Tuning a minibinder against a pentapeptide repeat protein

The target is a pentapeptide repeat-containing protein from cyanobacteria (Cyanophyceae), and the binder is a 65-residue miniprotein. Every structure and every effect on binding described here comes from a prediction model's assessment of the interface, not from measurement.

Target sequence: MGIEMTPDELWFRYADGERDFRGIELIQAENNLRGNPIELRGFDLREINLRGAYLRLADFSETDLTGADLSGAFLVEATLKRTIIRNANLQSVNLHWSSLHEADLRGANLDHMNASSAFFCGAKIDTFQYAVLAYANFQNATIPKQLICRCGNLIWRTTMSDGTIVVGPQYGDGEGR

Starting design: QSIHDMTPEEIKELRAVNVMLAKLIIDKMAEVKAEGGSAANKKELKSLQKQLNIVEDLIAEADNL

In silico complex, binder last:
């Protein structure tokens, strides 16, 4: 595992111009209870490199992650409500049990993500392929049902943008064949 | 709505679903392998392997809950 950092340590280094935080492990501040969200709400973290970082329980709500590299990051149980994630690299990201309500993901690469049990309600999303979408919720997201149900995505009880549930199990036919 | 709030019965059902999904992926990989070793098929097999790894991790998670 990489270097452990609190939110304050990450912010001080970022504000000092550092952008390379590959493989760090985000940890609770000393005066916060373990298991509580790790607070990164409302930050400007544009272009941050968090590739492969361990970000479980992170709360990035209303944070600006435009152009960030989060590829392969572990965002299990993270909160990204109203987070700006435009043009970010989220390839192979683990979003298991995460909340991305109303997040702006336009231009982001979400290919090969684990989005099982994730919430994308109201999110702005272009497309993705070969995702795991078991129990994922895309209610009111901008990505149409037809793109969710193809492109090699794995569907099980997935809520589509129109609110319908595609039961599955279904492996979406798509451009991978 | 949290993985930590799941009952033993819900965890068992989650595991069963993920086992079924793994079988679906394995069956798809067998189909792609039977079609031959084209570049397109090799690319798809890599993507399917990534999906299988994810589902196997979900099964392991359920076993540890």
């Amino acid at each position: 595992m990489g270097i452990e950092m609190t939110p304050d340590e990450l912010w001080f280094r970022y504000a000092d111009g550092e952008r390379d935080f590959r493989g760090i492990e985000l940890i609770q501040a000393e005066n916060n209870l373990r298991g509580n969200p790790i607070e990164l709400r409302g930050f400007d973290l544009r272009e941050i490199n968090l590739r492969g970082a361990y970000l479980r329980l992170a709360d990035f709500s209303e944070t600006d992650l435009t152009g960030a590299d989060l590829s392969g990051a572990f965002l299990v149980e993270a909160t990204l409500k109203r987070t700006i994630i435009r043009n970010a690299n989220l390839q192979s990201v683990n979003l298991h049990w995460s909340s991305l309500h109303e997040a702006d993901l336009r231009g982001a690469n979400l290919d090969h993500m684990n989005a099982s049990s994730a919430f994308f309600c109201g999110a702005k999303i272009d497309t993705f392929q070969y995702a795991v979408l078991a129990y994922a919720n895309f209610q009111n997201a901008t990505i149409p049902k037809q793109l969710i149900c193809r492109c090699g995505n794995l569907i099980w009880r997935t809520t589509m943008s129109d609110g319908t549930i595609v039961v599955g199990p279904q492996y979406g036919d798509g451009e991978g064949r | 709505q949290s993985i930590h709030d799941m009952t033993p019965e819900e965890i068992k059902e989650l595991r069963a679903v993920n086992v079924m999904l793994a079988k679906l992926i394995i069956d798809k990989m067998a189909e792609v392998k039977a079609e031959g070793g084209s570049a397109a098929n090799k690319k798809e097999l890599k993507s399917l392997q990534k999906q299988l790894n994810i589902v196997e991790d979900l099964i392991a998670e359920a076993d540890n809950l």

The starting design lays two helices across a surface of target loops. Helix 1 rests Val17, Met20, Leu21, Leu24, Ile25 and Lys28 on a largely hydrophobic patch formed by the target's Leu154, Trp156, Pro169, Gln170 and Tyr171. Helix 2 runs past target Tyr130, His112, Val132, Asn114 and His96, while the binder's N-terminal loop reaches target Glu77 and Trp97. Throughout, residues numbered up to 65 are the binder's, and higher numbers are the target's.

1. Met6→Leu/Lys50→Ile. Met6, in the N-terminal loop, grazes target Trp97, and Lys50 on helix 2 leans on His112. The pair is predicted to strengthen binding and becomes the best design so far. Leu6 now sits against Trp97, Ile50 keeps the His112 contact, and Val55 meets Val132, although a salt bridge from Glu35 to Arg177 is lost. Better cover for the tryptophan ring may be the reason, but this candidate cannot separate the two mutations.

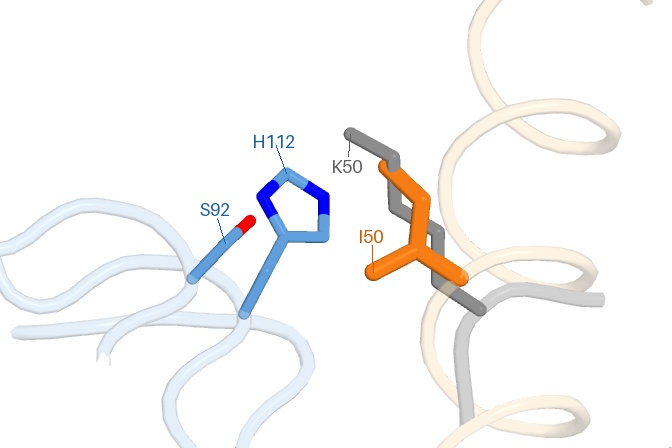
Lys50→Ile beside target Ser92 and His112, with the old side chain in gray, the new one in orange and target residues in blue. Here and below, any dashes link polar atoms that lie close in one sampled model; the text follows the consensus of the predictions, so the two can differ.

2. Glu44→Gly removes a helix 2 side chain that lies against target Tyr130. The mutation is predicted to be tolerated, with no real gain, and is not kept. Gly44 has no lasting contact with the target, and Met20 and Leu48 lose touch with Pro169 and Tyr130, respectively. The glutamate apparently contributes little on balance.

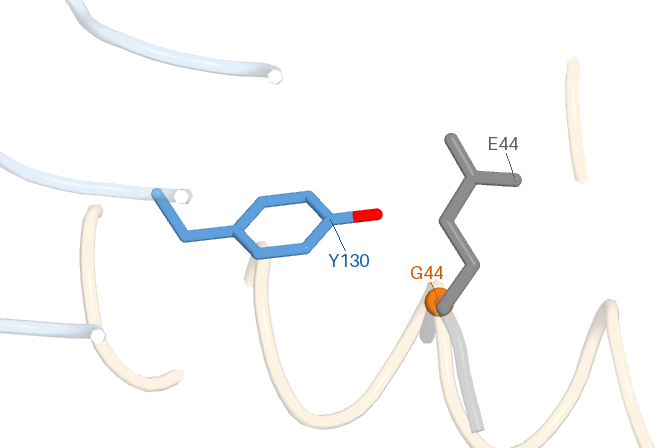
Glu44→Gly beside target Tyr130.

3. His4→Asn/Ser47→Trp. His4 in the loop only brushes the target around Glu77, while Ser47 on helix 2 hydrogen-bonds to His112 and touches Tyr130. By the score, this candidate is far inferior to the best design so far. The model cannot place the binder reliably, so there are no new contacts to read. Tryptophan may be too bulky for the serine's space, though Asn4 could share the blame.

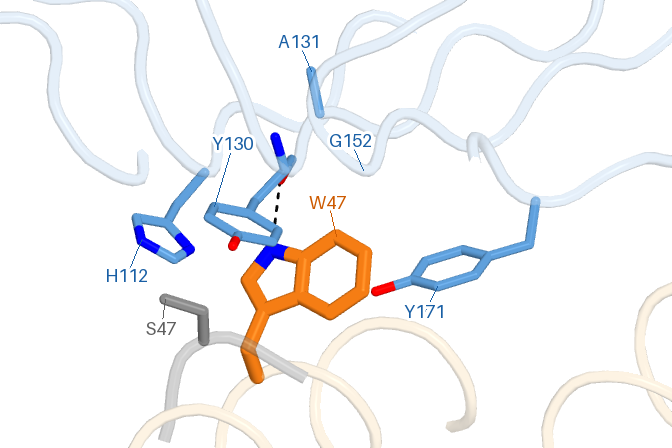
Ser47→Trp among target His112, Tyr130, Ala131, Gly152 and Tyr171.

4. Ile54→Glu puts an acid on helix 2 where isoleucine nestles against target Asn114 and Val132. It is predicted to destabilize the complex severely, and no trustworthy binding position emerges. A likely reason is that a carboxylate is costly to strip of water and a poor partner for valine's methyl groups.

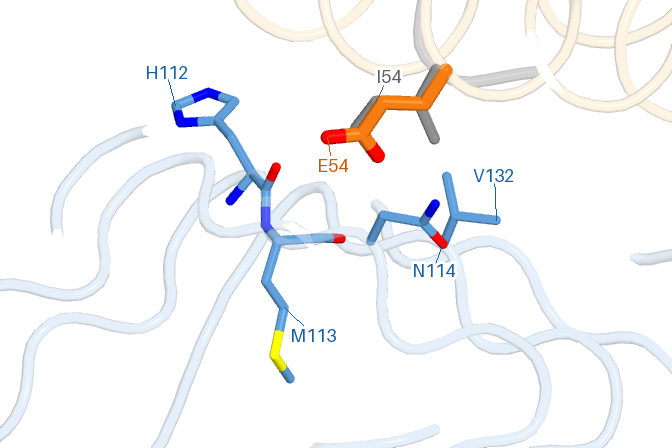
Ile54→Glu, laid onto the earlier design's pose, with target His112, Met113, Asn114 and Val132.

5. Ile3→Thr makes a loop residue that rests on target Trp97 smaller and more polar. Binding is predicted to weaken sharply. Thr3 hydrogen-bonds to Ser117 and touches Tyr135, but the binder shifts, and helix 1 loses the contacts of Val17 with Trp156, Met20 with Pro169 and Leu21 with Leu154. Ile3 seems to help hold the binder in register, and the new hydrogen bonds do not appear to repay the lost packing.

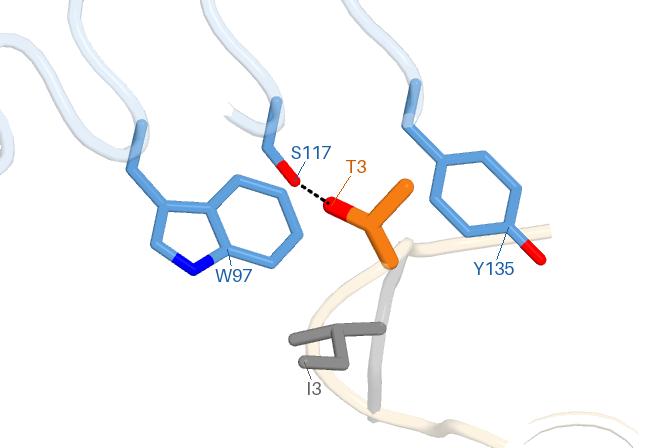
Ile3→Thr, with the old binder laid onto the new pose, near target Trp97, Ser117 and Tyr135.

6. Glu44→Gln/Leu48→Thr. These residues sit one turn apart on helix 2, both touching target Tyr130, with Leu48 also reaching Tyr171. Together the mutations are predicted to be advantageous, and both are carried forward. Gln44 stays on Tyr130 and Thr48 on Tyr171, while nearby Gln51 gains a contact with Val132 and a hydrogen bond to Tyr171. The pair may give Gln51 better surroundings in which to settle.

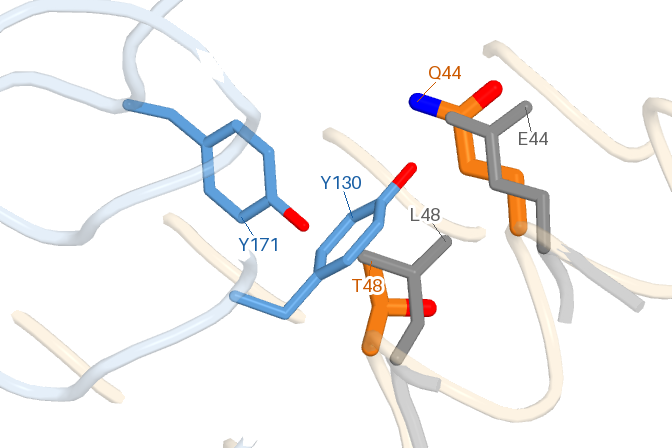
Glu44→Gln/Leu48→Thr with target Tyr130 and Tyr171.

7. Glu13→Asn/Ile54→Leu. Glu13 on helix 1 hardly reaches target Tyr135, whereas Ile54 sits on Asn114 and Val132. The combination is predicted to be highly damaging and leaves the binder's placement uncertain. Leucine is about as hydrophobic as isoleucine but branches farther from the backbone, so shape may matter at position 54. An effect of Asn13 cannot be excluded.

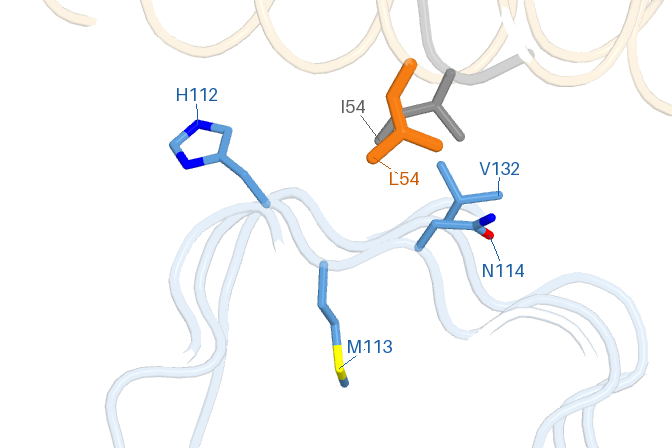
Ile54→Leu with target His112, Met113, Asn114 and Val132.

8. Ile54→Ser/Glu61→Leu replaces the same isoleucine, along with a glutamate near the end of helix 2 that hydrogen-bonds to target His96. This is predicted to diminish binding greatly. Ser54 hydrogen-bonds to Asn114 but no longer reaches Val132, and Leu61 only skims the target. Losing the close hydrophobic fit on Val132 is a plausible cause, though the bond to His96 disappears too.

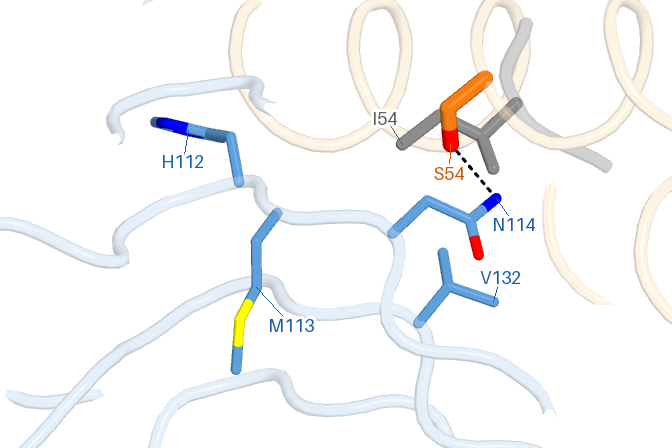
Ile54→Ser with target His112, Met113, Asn114 and Val132.

9. Ser47→Asp adds a negative charge where serine hydrogen-bonds to target His112 and touches Tyr130. The result is inferior by the score. Asp47 keeps both contacts, but its neighbors suffer: Gln44 leaves Tyr130, and Gln51 loses its Val132 contact and its hydrogen bond to Tyr171. Even a modestly larger, charged side chain seems to unsettle this cluster.

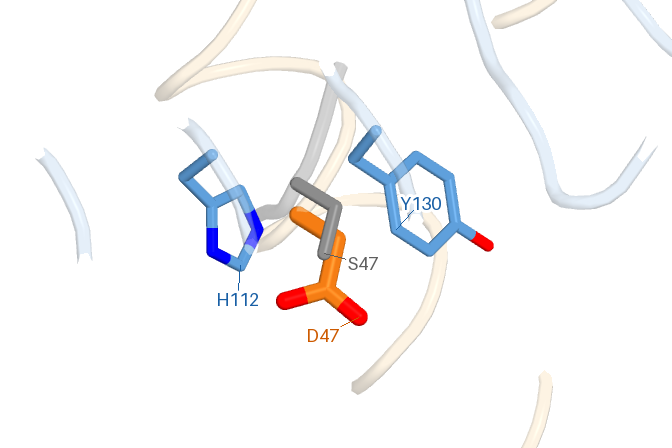
Ser47→Asp beside target His112 and Tyr130.

10. Lys28→Asn/Ser47→Lys. Lys28 on helix 1 lies against target Tyr171, and Ser47 again starts out on His112 and Tyr130. The prediction is a strongly destabilized complex, with no dependable pose. A long lysine may crowd position 47, in line with the tryptophan and aspartate results, but shortening residue 28 could also cost packing.

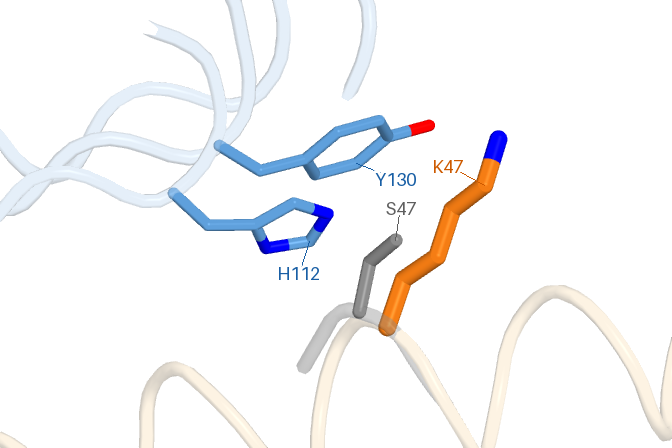
Ser47→Lys beside target His112 and Tyr130.

11. Leu24→Tyr/Gln51→Glu. Leu24 on helix 1 covers target Pro169 and Gln170. Gln51 on helix 2 hydrogen-bonds to Tyr171 and to the backbone of Tyr130, Ala131 and Gly152. The mutations are predicted to weaken binding substantially. Tyr24 adds a Tyr171 contact and Glu51 forms a salt bridge with Arg177, but the backbone hydrogen bonds vanish, as does the bond from Ser47 to His112. Glutamine's amide can both donate and accept hydrogen bonds, while a carboxylate only accepts, which probably explains the broken network.

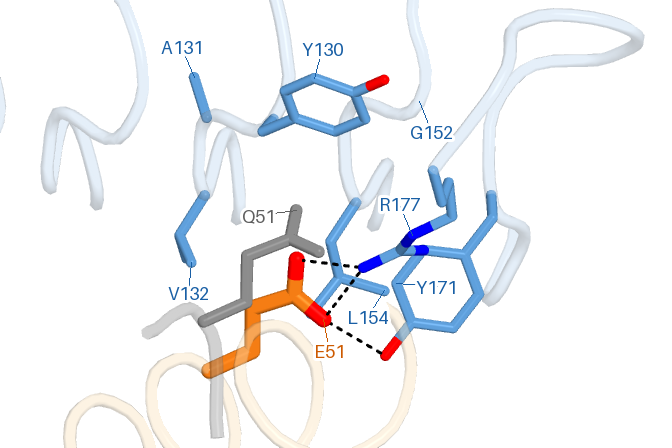
Gln51→Glu among target Tyr130, Ala131, Val132, Gly152, Tyr171 and Arg177.

12. Ile50→Lys restores the starting residue where isoleucine touches target His112. Predicted binding is essentially unchanged, and the best design so far keeps Ile50. Lysine lies against His112 as well, presumably using its hydrocarbon stem. This suggests that Leu6 supplies most of the gain in candidate 1.

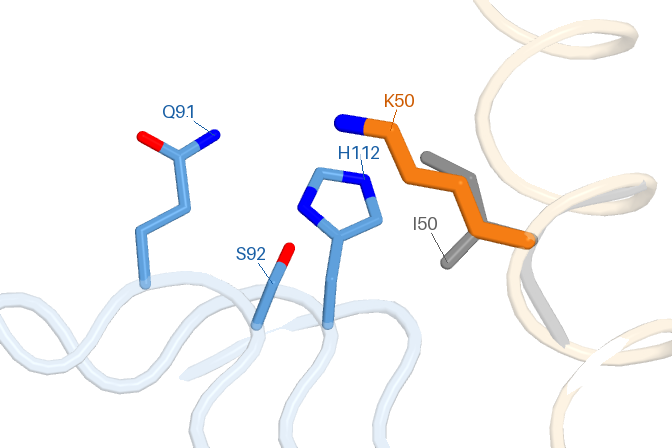
Ile50→Lys near target Gln91, Ser92 and His112.

13. Ser2→Val/Gln51→Ser. Ser2 in the loop makes only glancing contact with target Glu77 and Trp97, while Gln51 holds the target backbone. This candidate is far inferior by the score, and the model finds no convincing way to seat it. Serine is polar but probably too short to span glutamine's hydrogen bonds, although Val2 may contribute to the loss.

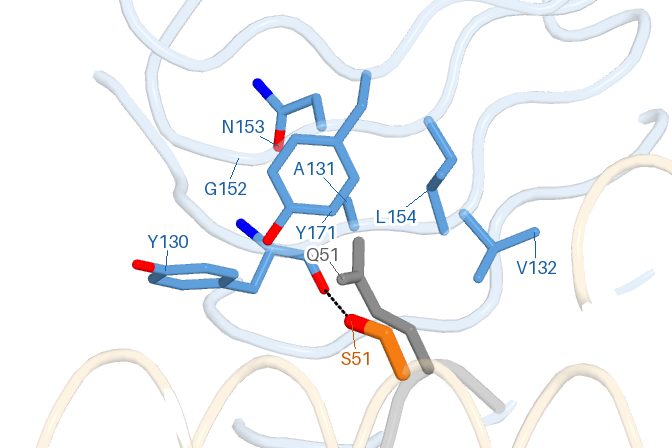
Gln51→Ser among target Tyr130, Ala131, Val132, Gly152 and Tyr171.

14. Ile25→Val/Gln51→Val trims a helix 1 residue that touches target Leu154 and makes the backbone-bonding glutamine nonpolar. Severe damage to binding is predicted. Val25 has no stable contact, and Val51 touches Tyr130 and Tyr171 without hydrogen bonds. The binder shifts, pulling Ile3 and Leu6 off Trp97. Packing alone seems unable to replace the amide, though the lost Leu154 contact may matter too.

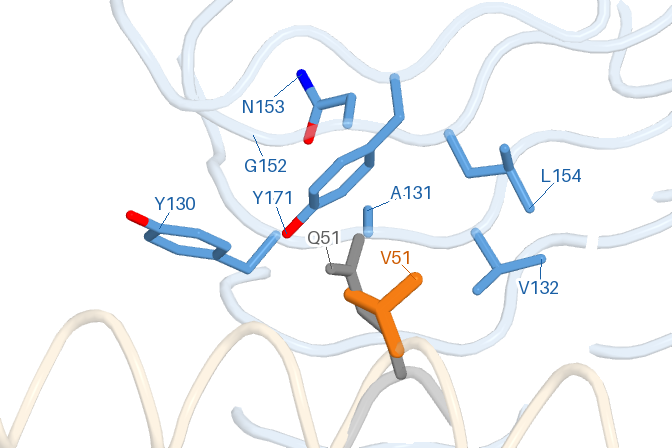
Gln51→Val among target Tyr130, Ala131, Val132, Gly152, Leu154 and Tyr171.

15. Leu14→Arg places a long, positively charged side chain on helix 1 where leucine rests on target Tyr135. The mutation is predicted to boost binding and is kept. Arg14 retains Tyr135, extends to Trp97 and hydrogen-bonds to Ser117. Arginine likely suits this spot because its flat guanidinium group can lie against aromatic rings while donating a hydrogen bond.

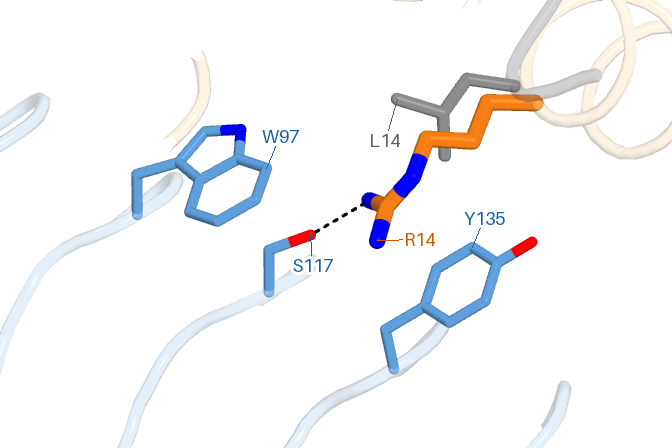
Leu14→Arg with target Trp97, Ser117 and Tyr135.

16. Glu61→Leu, this time alone, replaces the helix 2 glutamate that hydrogen-bonds to target His96. It is predicted to be tolerated, without benefit, so Glu61 stays. Leu61 scarcely meets His96, which suggests that the hydrogen bond is dispensable and points to Ser54 as the main problem in candidate 8.

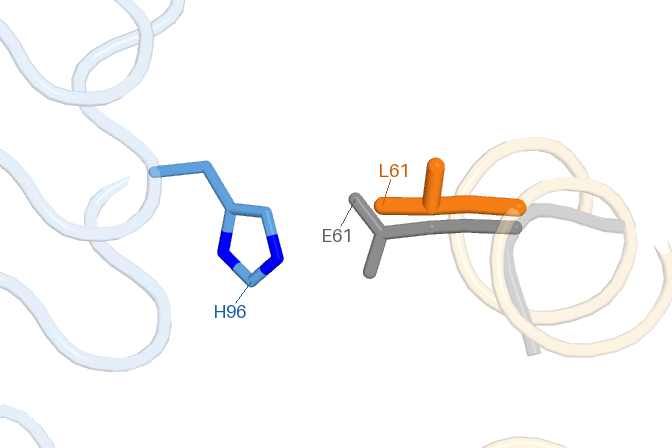
Glu61→Leu beside target His96.

The best design overall is candidate 15, which carries Met6→Leu/Leu14→Arg/Glu44→Gln/Leu48→Thr/Lys50→Ile. It is far superior to the starting design by the score, and its interface is predicted with confidence.

Final design: QSIHDLTPEEIKERRAVNVMLAKLIIDKMAEVKAEGGSAANKKQLKSTQIQLNIVEDLIAEADNL

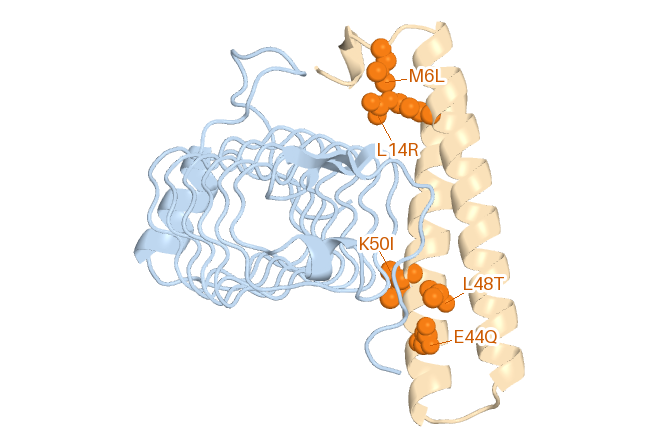
The final complex, with the target in pale blue, the binder in pale orange and side chains that differ from the start as orange spheres.

So what does this target want from a binder? On helix 2, the predictions favor a small, neutral serine at 47 beside target His112, a glutamine at 51 to hydrogen-bond with the target backbone, and an isoleucine at 54 to fit against Val132. The case for Gln51 rests on paired mutations, but they all agree. Gln44 and Thr48 are favored as a pair, while positions 44, 50 and 61 each tolerate a quite different residue.

Around target Trp97, the predictions favor hydrophobic Ile3 and probably Leu6, with Arg14 linking Trp97, Ser117 and Tyr135. The rest of the helix 1 face, from Val17 to Lys28, supplies mostly nonpolar cover for target Leu154, Trp156, Pro169 and Tyr171, though none of these binder positions is tested alone.

The predictions argue against bulk or charge at 47, losing the amide at 51, a polar or perhaps even differently branched residue at 54, and a smaller, polar residue at 3. In these models, a new hydrogen bond or salt bridge does not make up for disturbing those anchors.